Design review of a minibinder against a Youngiibacter effector binding protein

The binder covered a surface where helices, strands and loops of the target met, with tyrosines, leucines and methionines bordered by polar and charged side chains. The target was a transcription activator and effector binding protein from Youngiibacter, possibly a single domain of it.

Target sequence: MAEISLKEIEEFPVLMIRRRTSLSGLKEAIGDGFMKIANYLEYLGESPGGAPYVAYYNNEMDDLDIEIGFPVVSPLPGQGTIHSSKVKAFTAVECLYKGPYSKFSEIYGEMMKWMEYHDLSPAGAYYETYLNSPGEIPESELLTLIRISVK

Starting binder, 64 residues: QSIREMAEEFKQAMKNGDDNADELFEELWEALERENEDDGEGPAANPIIFFLMRLYFKYKKKKQ

Predicted starting complex, target first:
């Protein structure tokens, strides 16, 4: 069920890759980043602290500034392009979206209307956390935690 | 008509205070929805969504 709410998100440690990509290269970049970090966690003998996420920090479609990551329970060492970092505390409009990825624009539209009603606007960062996987379940059952940084 | 061209049309309508600005944004958002249906299987939302949201709030705030 899609419930939209305002949340204070506390800081949490991550392993992440920060990179640039074009819009056309985005999905390949995300898949590659998730695979690299998942393989690195397995190499370390560690479980992820939570589901993988992508963060978007700009809106330059030819040069997207993205972060691809996994939360971790406690800070872990980085390696190569994988950095030990943290997501700093922030205020977000949050929605646990249940549904197909092809309908993301519909839920973002609902969140936009909700934000306007509550006199909130985007602060610049967008987060998507992919709580389950399409290869295992129907697309109608996919769960995505969406957080829009607000001011 | 491309999303980028429609976005420019919306920006001008909001800047000028045109009566059809809300309708233009709805058309723009619907065009975006059609593109997302064809965007393949990957998990990520189309970042054009974030561009349009920023644009919307910028010009709605400017309008009043």
């Amino acid at each position: 069920m899609a419930e939209i709410s305002l949340k204070e998100i506390e800081e949490f440690p991550v392993l992440m890759i920060r990179r640039r990509t074009s819009l056309s290269g985005l999905k390949e970049a995300i898949g590659d980043g998730f695979m690299k970090i998942a393989n690195y966690l397995e190499y370390l003998g560690e479980s992820p602290g939570g589901a993988p996420y992508v963060a978007y920090y700009n809106n330059e479609m030819d040069d997207l500034d993205i972060e691809i990551g996994f939360p971790v329970v406690s800070p872990l060492p980085g390696q190569g392009t994988i950095h030990s970092s943290k997501v700093k505390a922030f205020t977000a409009v949050e929605c646990l979206y249940k549904g197909p990825y092809s309908k993301f624009s519909e839920i973002y539209g609902e969140m936009m209307k909700w934000m306007e009603y509550h006199d909130l606007s985007p602060a610049g960062a967008y987060y998507e956390t992919y709580l389950n996987s399409p290869g295992e379940i129907p697309e109608s059952e996919l769960l995505t935690l969406i957080r829009i940084s607000v001011k | 008509q491309s999303i980028r061209e429609m976005a420019e049309e919306f920006k001008q309508a909001m800047k000028n205070g045109d009566d059809n600005a809300d309708e233009l944004f709805e058309e723009l958002w619907e065009a975006l929805e059609r593109e997302n249906e064809d965007d393949g299987e990957g998990p990520a939302a189309n970042p054009i969504i974030f561009f349009l949201m920023r644009l919307y709030f910028k010009y709605k705030k400017k309008k009043q």

All structures and binding effects came from computed models of the interface, and none was measured. Each design introduced substitutions into the baseline, the best binder up to that point, and was compared with it.

For F50Q, the model indicated impaired binding. In the binder's third helix, F50 had rested against target Y56, Y108 and Y126. Glutamine gave up an aromatic ring among those tyrosines, but the variant could not be placed reliably, leaving its contacts unknown.

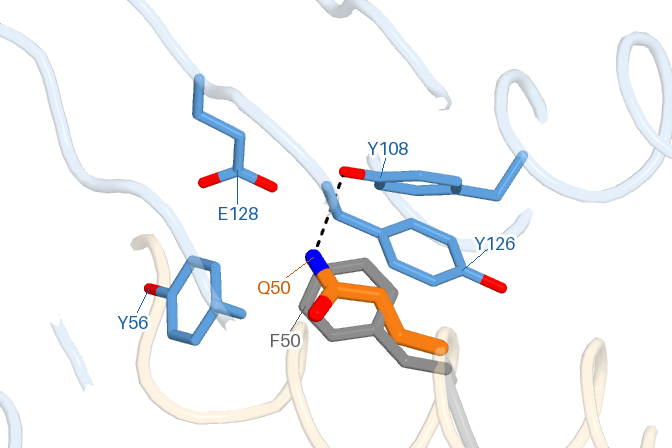
F50Q beside target Y56, Y108 and Y126, with the old side chain gray, the new one orange and target residues blue. Each close-up shows one of several predicted models, with close polar atoms joined by dashes; a bond that most other predictions lack is treated as absent in the text.

A44V was a predicted regression from the baseline. Binder A44, early in the third helix, had only grazed target L26, K27, I30 and their neighbors. No dependable pose emerged to show how the branched valine fitted.

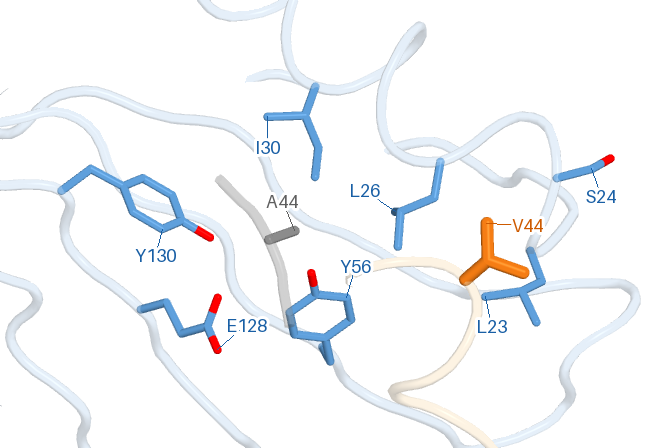
A44V laid onto the earlier design's pose, near target L23, L26 and I30.

With E37R+I49L+F51L, predicted affinity was lower. Binder E37, in the second helix, had formed a salt bridge with target K103, while I49 had met target F104, S105 and Y108, and F51 target N59. Placing arginine opposite lysine was a plausible liability, but the pose was uncertain and no substitution could be singled out.

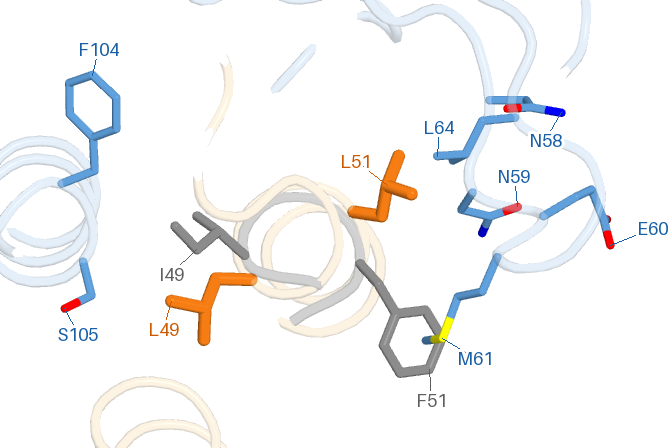
I49L and F51L near target N59, M61, F104 and S105.

F51A was predicted to be beneficial for binding. Alanine kept the contact with target N59, although binder A45 lost its contact with target Y108. A large ring seemed unnecessary beside this polar loop residue, but the contacts did not explain the gain. F51A entered the baseline.

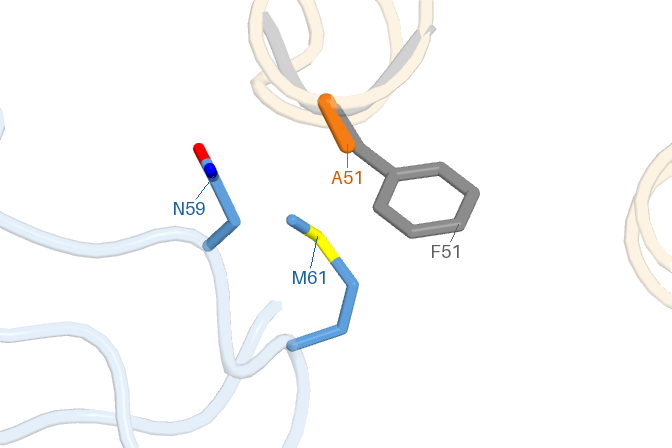
F51A beside target N59 and M61.

When F25T+Y56W+K61R was made, predicted affinity fell sharply. Binder F25 and Y56 had both covered target M112, and that tyrosine had also hydrogen-bonded to target E116; binder K61 had only brushed target S121. Disturbing the cover over the methionine may have mattered, although the variant had no trustworthy pose.

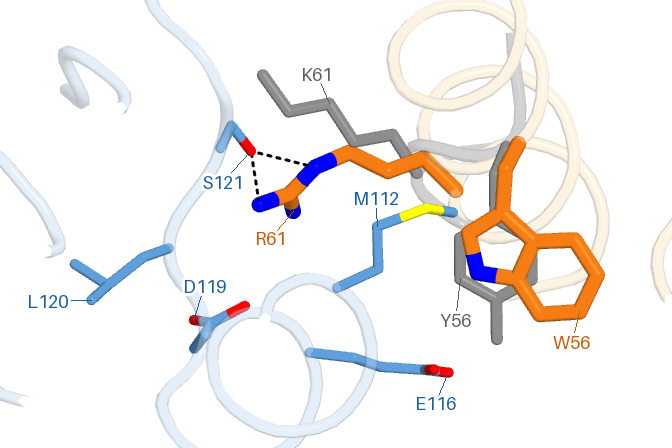
Y56W and K61R near target M112, E116 and S121.

Modelling of E41I+K60H+Q64R showed greatly impaired binding. The binder's loop residue E41 had made a backbone hydrogen bond to target K27, K60 had paired with target E116, and Q64 had no lasting partner. Mostly uncharged histidine would replace that salt bridge poorly, but with the placement unresolved this remained a guess.

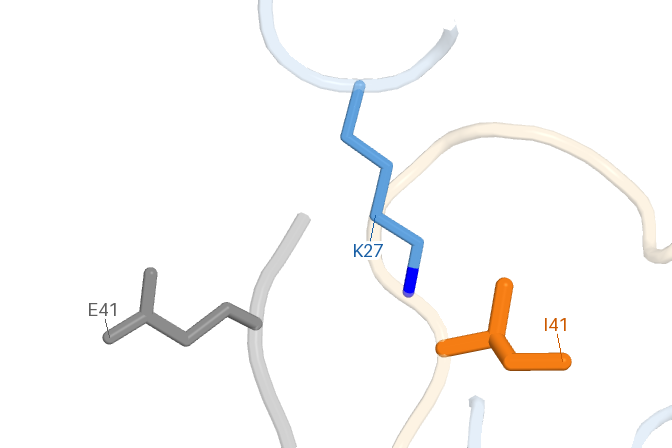
E41I laid onto the earlier design's pose, beside target K27.

N36D+G42A+F50Y ranked below the baseline in predicted binding. Binder N36 had lightly touched target S102 and S105, and G42 target K27 and Y101. F50 had sat among the target's tyrosines, its backbone hydrogen-bonded to target Y126. Without a reliable pose, the added charge, methyl and hydroxyl could not be judged separately.

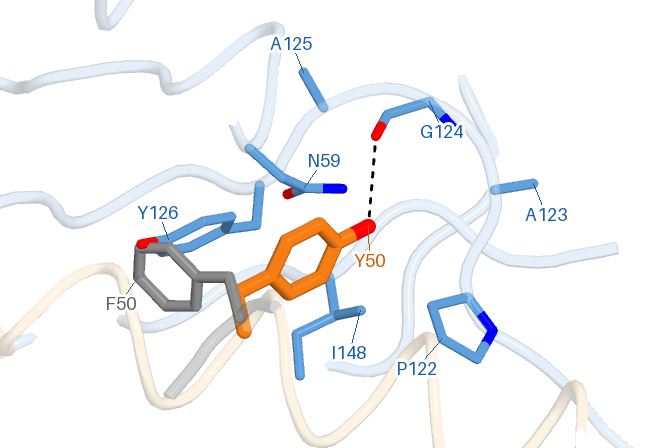
F50Y near target N59, Y126 and I148.

For P47V, computed affinity was far lower. Near the start of the third helix, binder P47 had nestled against target L23, L26, Y56, M61 and L64. Valine remained nonpolar but lacked proline's backbone constraint, and the model could not settle where the variant bound.

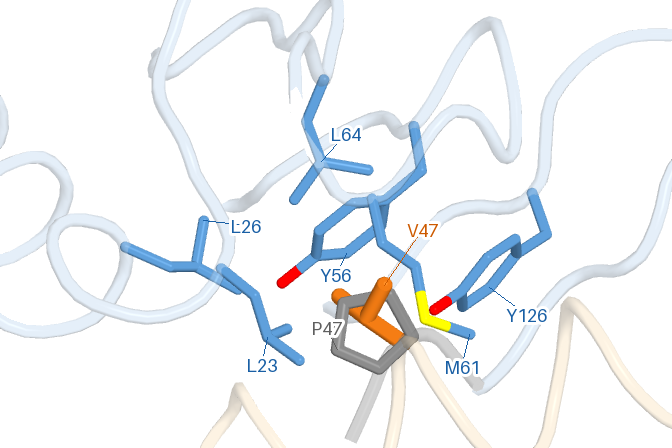
P47V among target L23, L26, Y56, M61 and L64.

F50Q, now on the baseline carrying F51A, was predicted to be strongly detrimental. The ring again gave up its place against target Y56, Y108 and Y126, and the pose was again uncertain. Trimming the neighboring side chain had not made glutamine acceptable.

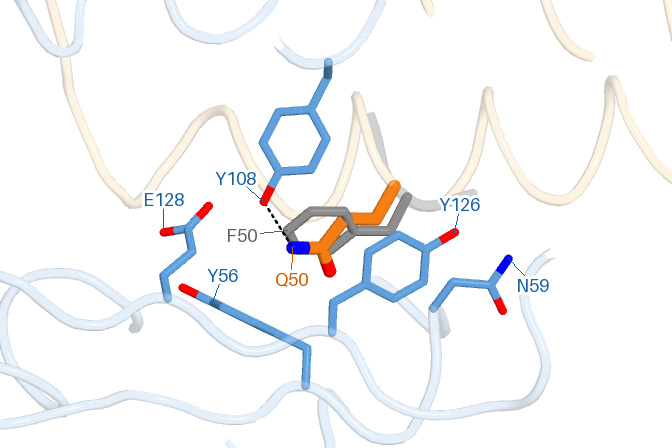
F50Q near target Y56, Y108, Y126 and E128.

With K62Q, predicted affinity climbed. Neither lysine nor glutamine at this late position in the binder's third helix held a steady contact with the target. A positive charge was removed, but the contacts offered no explanation. K62Q joined F51A in the baseline.

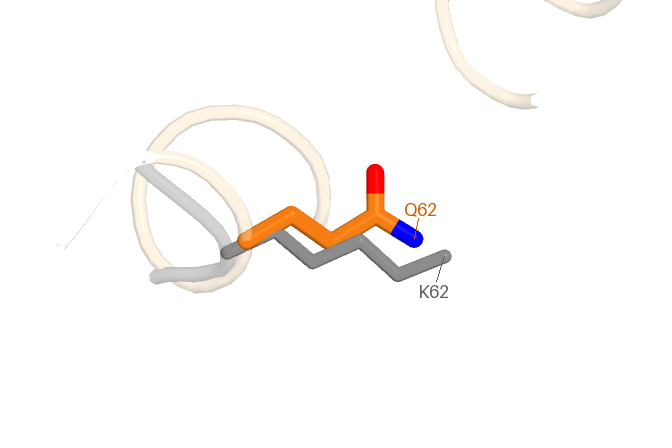
K62Q, with no target residue close enough to be drawn.

The model reported severely impaired binding for M53A. Binder M53 had reached from the third helix to target Y108, M112, Y126 and I148. Alanine was probably too short to fill this hydrophobic space, though no dependable pose was available to confirm a cavity.

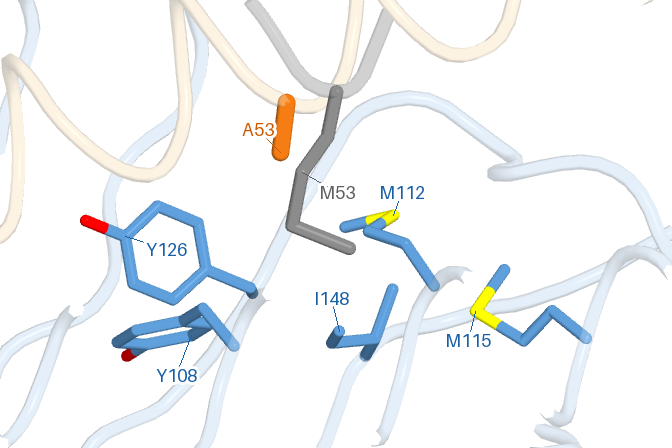
M53A facing target Y108, M112, Y126 and I148.

N36L+E41N+N46S left predicted binding about level with the baseline. In the binder, L36 lost asparagine's hydrogen bond to the backbone of target S102, and N41 lost the backbone bond to target K27. S46 hydrogen-bonded to target E128, whereas N46 had only skimmed target L23, but binder A45 lost its own bond to that glutamate. Gains and losses may have cancelled, and the baseline stayed unchanged.

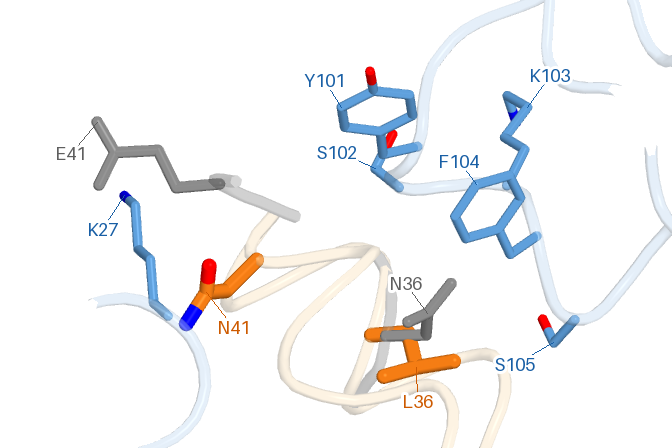
N36L and E41N near target K27, S102 and S105.

P47V, repeated on the baseline containing K62Q, gave far lower predicted affinity. Valine kept target L23, L26, Y56 and L64 but lost M61. Binder P43 left target Y101 and Y130, and A45 left target F104, while N36 gained hydrogen bonds to the target backbone at Y101 and F104. The start of the helix appeared to have been reseated.

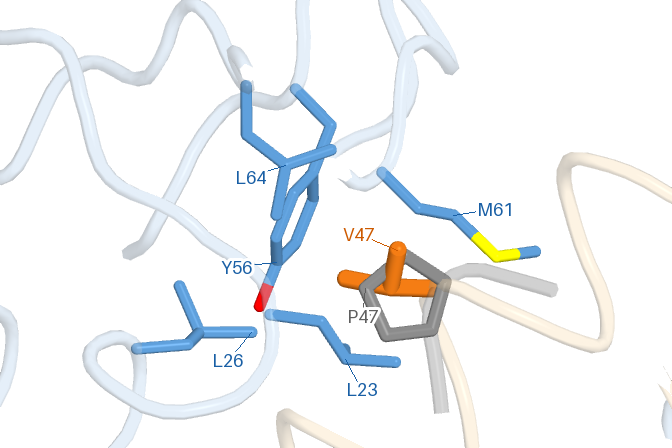
P47V beside target L23, L26, Y56, M61 and L64.

E41N+F50Q+M53I was predicted to be very detrimental. Binder Q50 stayed among the target's tyrosines and hydrogen-bonded to target Y108, but N41 lost the bond to target K27. The shorter, branched I53 retained target Y108 and M112 without reaching Y126 or I148. That shallower fit may have contributed, although it was not tested alone.

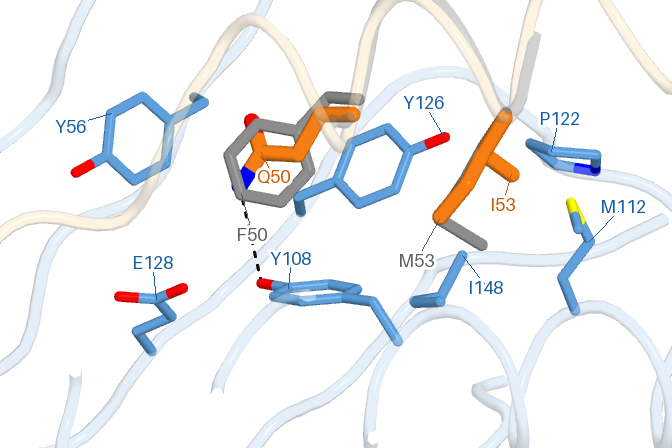
F50Q and M53I near target Y56, Y108, M112, Y126 and I148.

When P47V+L52V+M53I was made, predicted affinity was roughly preserved. Binder V47 kept target M61 this time and lost L26, position 52 had no steady contact before or after, and I53 again fell short of target Y126 and I148. Binder N36 gained the same backbone bonds as with P47V alone. The contacts did not show why this combination was tolerated, and it was not carried forward.

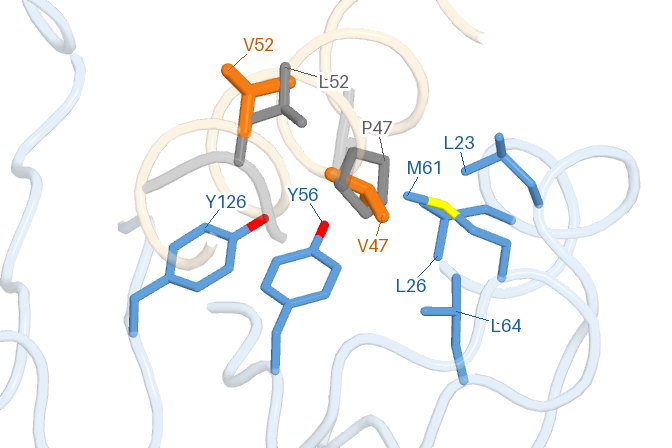
P47V and L52V near target L23, Y56, M61 and L64.

For R54K, the model indicated impaired binding. From the third helix, binder R54 had lain against target P122 and hydrogen-bonded to the backbone of target G124. Lysine, shorter and with fewer hydrogen-bond donors, only brushed target N59. Losing that attachment plausibly mattered on this baseline.

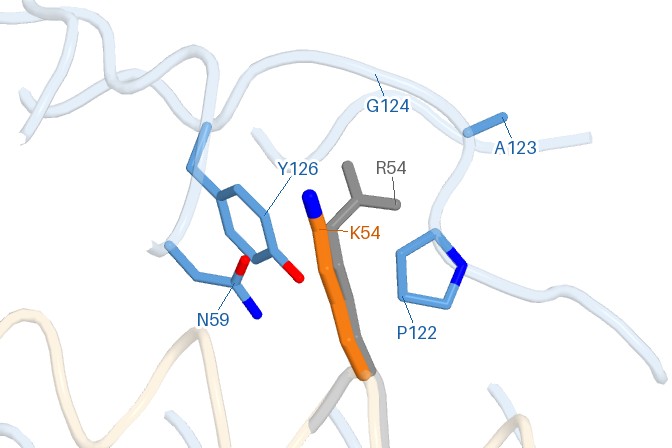
R54K near target N59, P122 and G124.

N46S+P47V+F50Q was a predicted improvement on the baseline. Binder S46 hydrogen-bonded to target E128, and V47 met target L23, Y56, N59, M61 and L64. Q50 remained among the tyrosines while hydrogen-bonding to target N59 and Y108. Binder N36 gained backbone bonds to target Y101 and F104 as P43 and A45 lost contacts. Since P47V and F50Q had each fared poorly alone, the gain seemed to depend on the combination, perhaps because the reseated helix suited polar side chains here. All three entered the baseline.

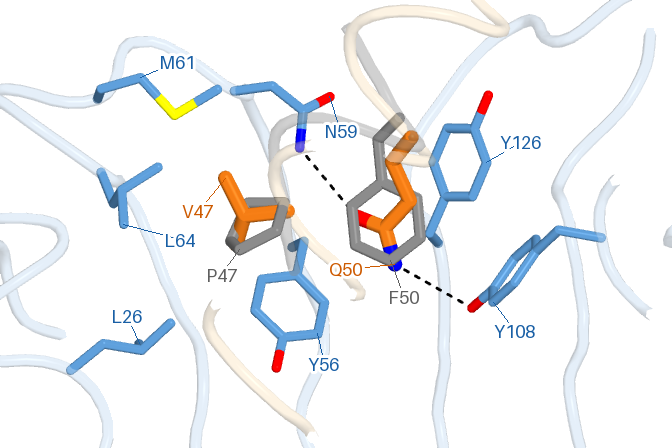
P47V and F50Q near target Y56, N59, M61 and Y108.

With A44V+I49S+R54K, predicted affinity was higher. Binder V44 kept alanine's contact with target L23. S49 gave up isoleucine's contact with target F104, stayed against Y108 and hydrogen-bonded to S105. K54 lost arginine's bonds to target N59 and G124. Meanwhile, binder W29 gained contact with target Y108 and a bond to the backbone of S105, and binder L32 met that serine too. The smaller S49 may have made room for the second helix, but it was never isolated. All three were carried forward, although A44V and R54K had each been unfavorable alone on earlier baselines.

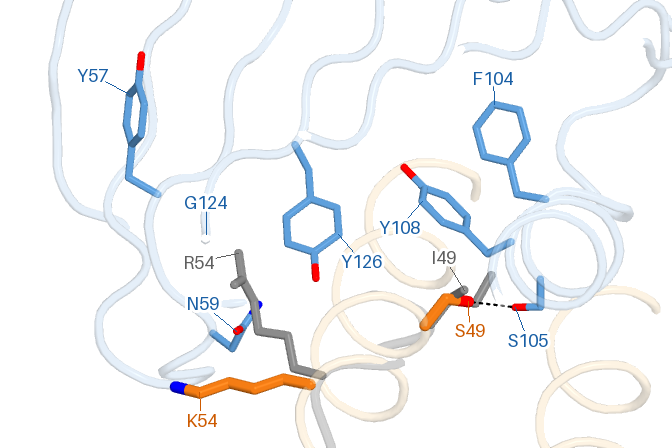
I49S and R54K near target N59, S105, Y108 and G124.

A7L+N36L+M53I was predicted to be strongly detrimental. Position 7, in the binder's first helix, stayed out of steady contact. Leucine could not reproduce the side-chain hydrogen bonding of binder N36, and the bonds to the target backbone at Y101, F104 and S105 disappeared. Binder I53 lost target M115 and I148. Both N36L and M53I had appeared in neutral combinations, so their cost probably depended on context, with N36 more extensively bonded by this stage. The baseline was retained.

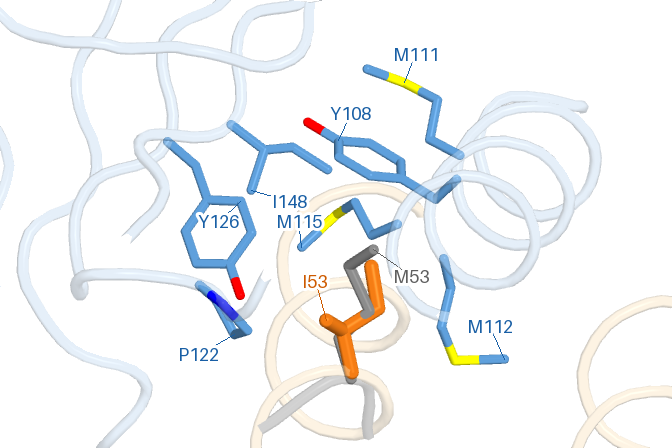
M53I near target Y108, M112, M115 and I148.

The best design overall carried A44V+N46S+P47V+I49S+F50Q+F51A+R54K+K62Q. Its predicted binding was far better than that of the starting binder, and its interface was modelled with confidence.

Final binder: QSIREMAEEFKQAMKNGDDNADELFEELWEALERENEDDGEGPVASVISQALMKLYFKYKKQKQ

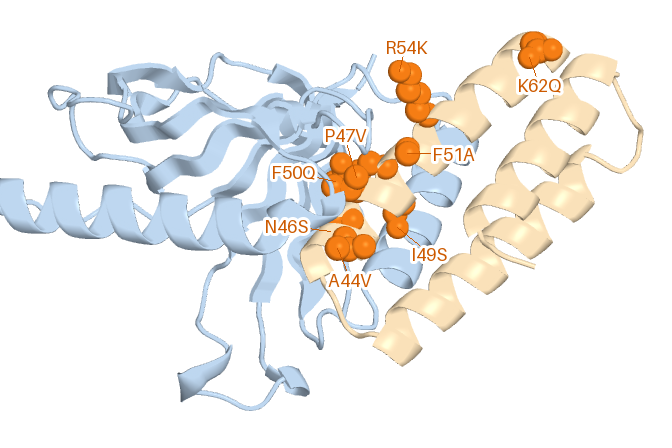
The whole final complex, with the target pale blue, the binder pale orange and side chains that differ from the start as orange spheres.

The predictions favored substantial hydrophobic cover over the target helix bearing Y108, M112 and M115, supplied by binder F25, W29, M53, Y56 and F57. Position 53 was best served by a long, flexible side chain reaching target I148: alanine was costly, and no design with isoleucine improved. Nonpolar binder V44, V47 and I48 covered the patch around target L23, while alanine sufficed at position 51, beside target N59.

Around these patches, the favored design matched polar groups to particular partners. Binder N36 bonded to the target backbone at Y101, F104 and S105, S46 to target E128, S49 to target S105 and Q50 to target Y108. Binder E37 paired with target K103, and binder Y56 and K60 with target E116. Designs that changed these last three residues all ranked lower, though always with other substitutions present. The predictions argued for preserving those pairings and the amide at position 36, and against introducing A44V, P47V, F50Q or R54K singly, since each was favored only as part of a combination.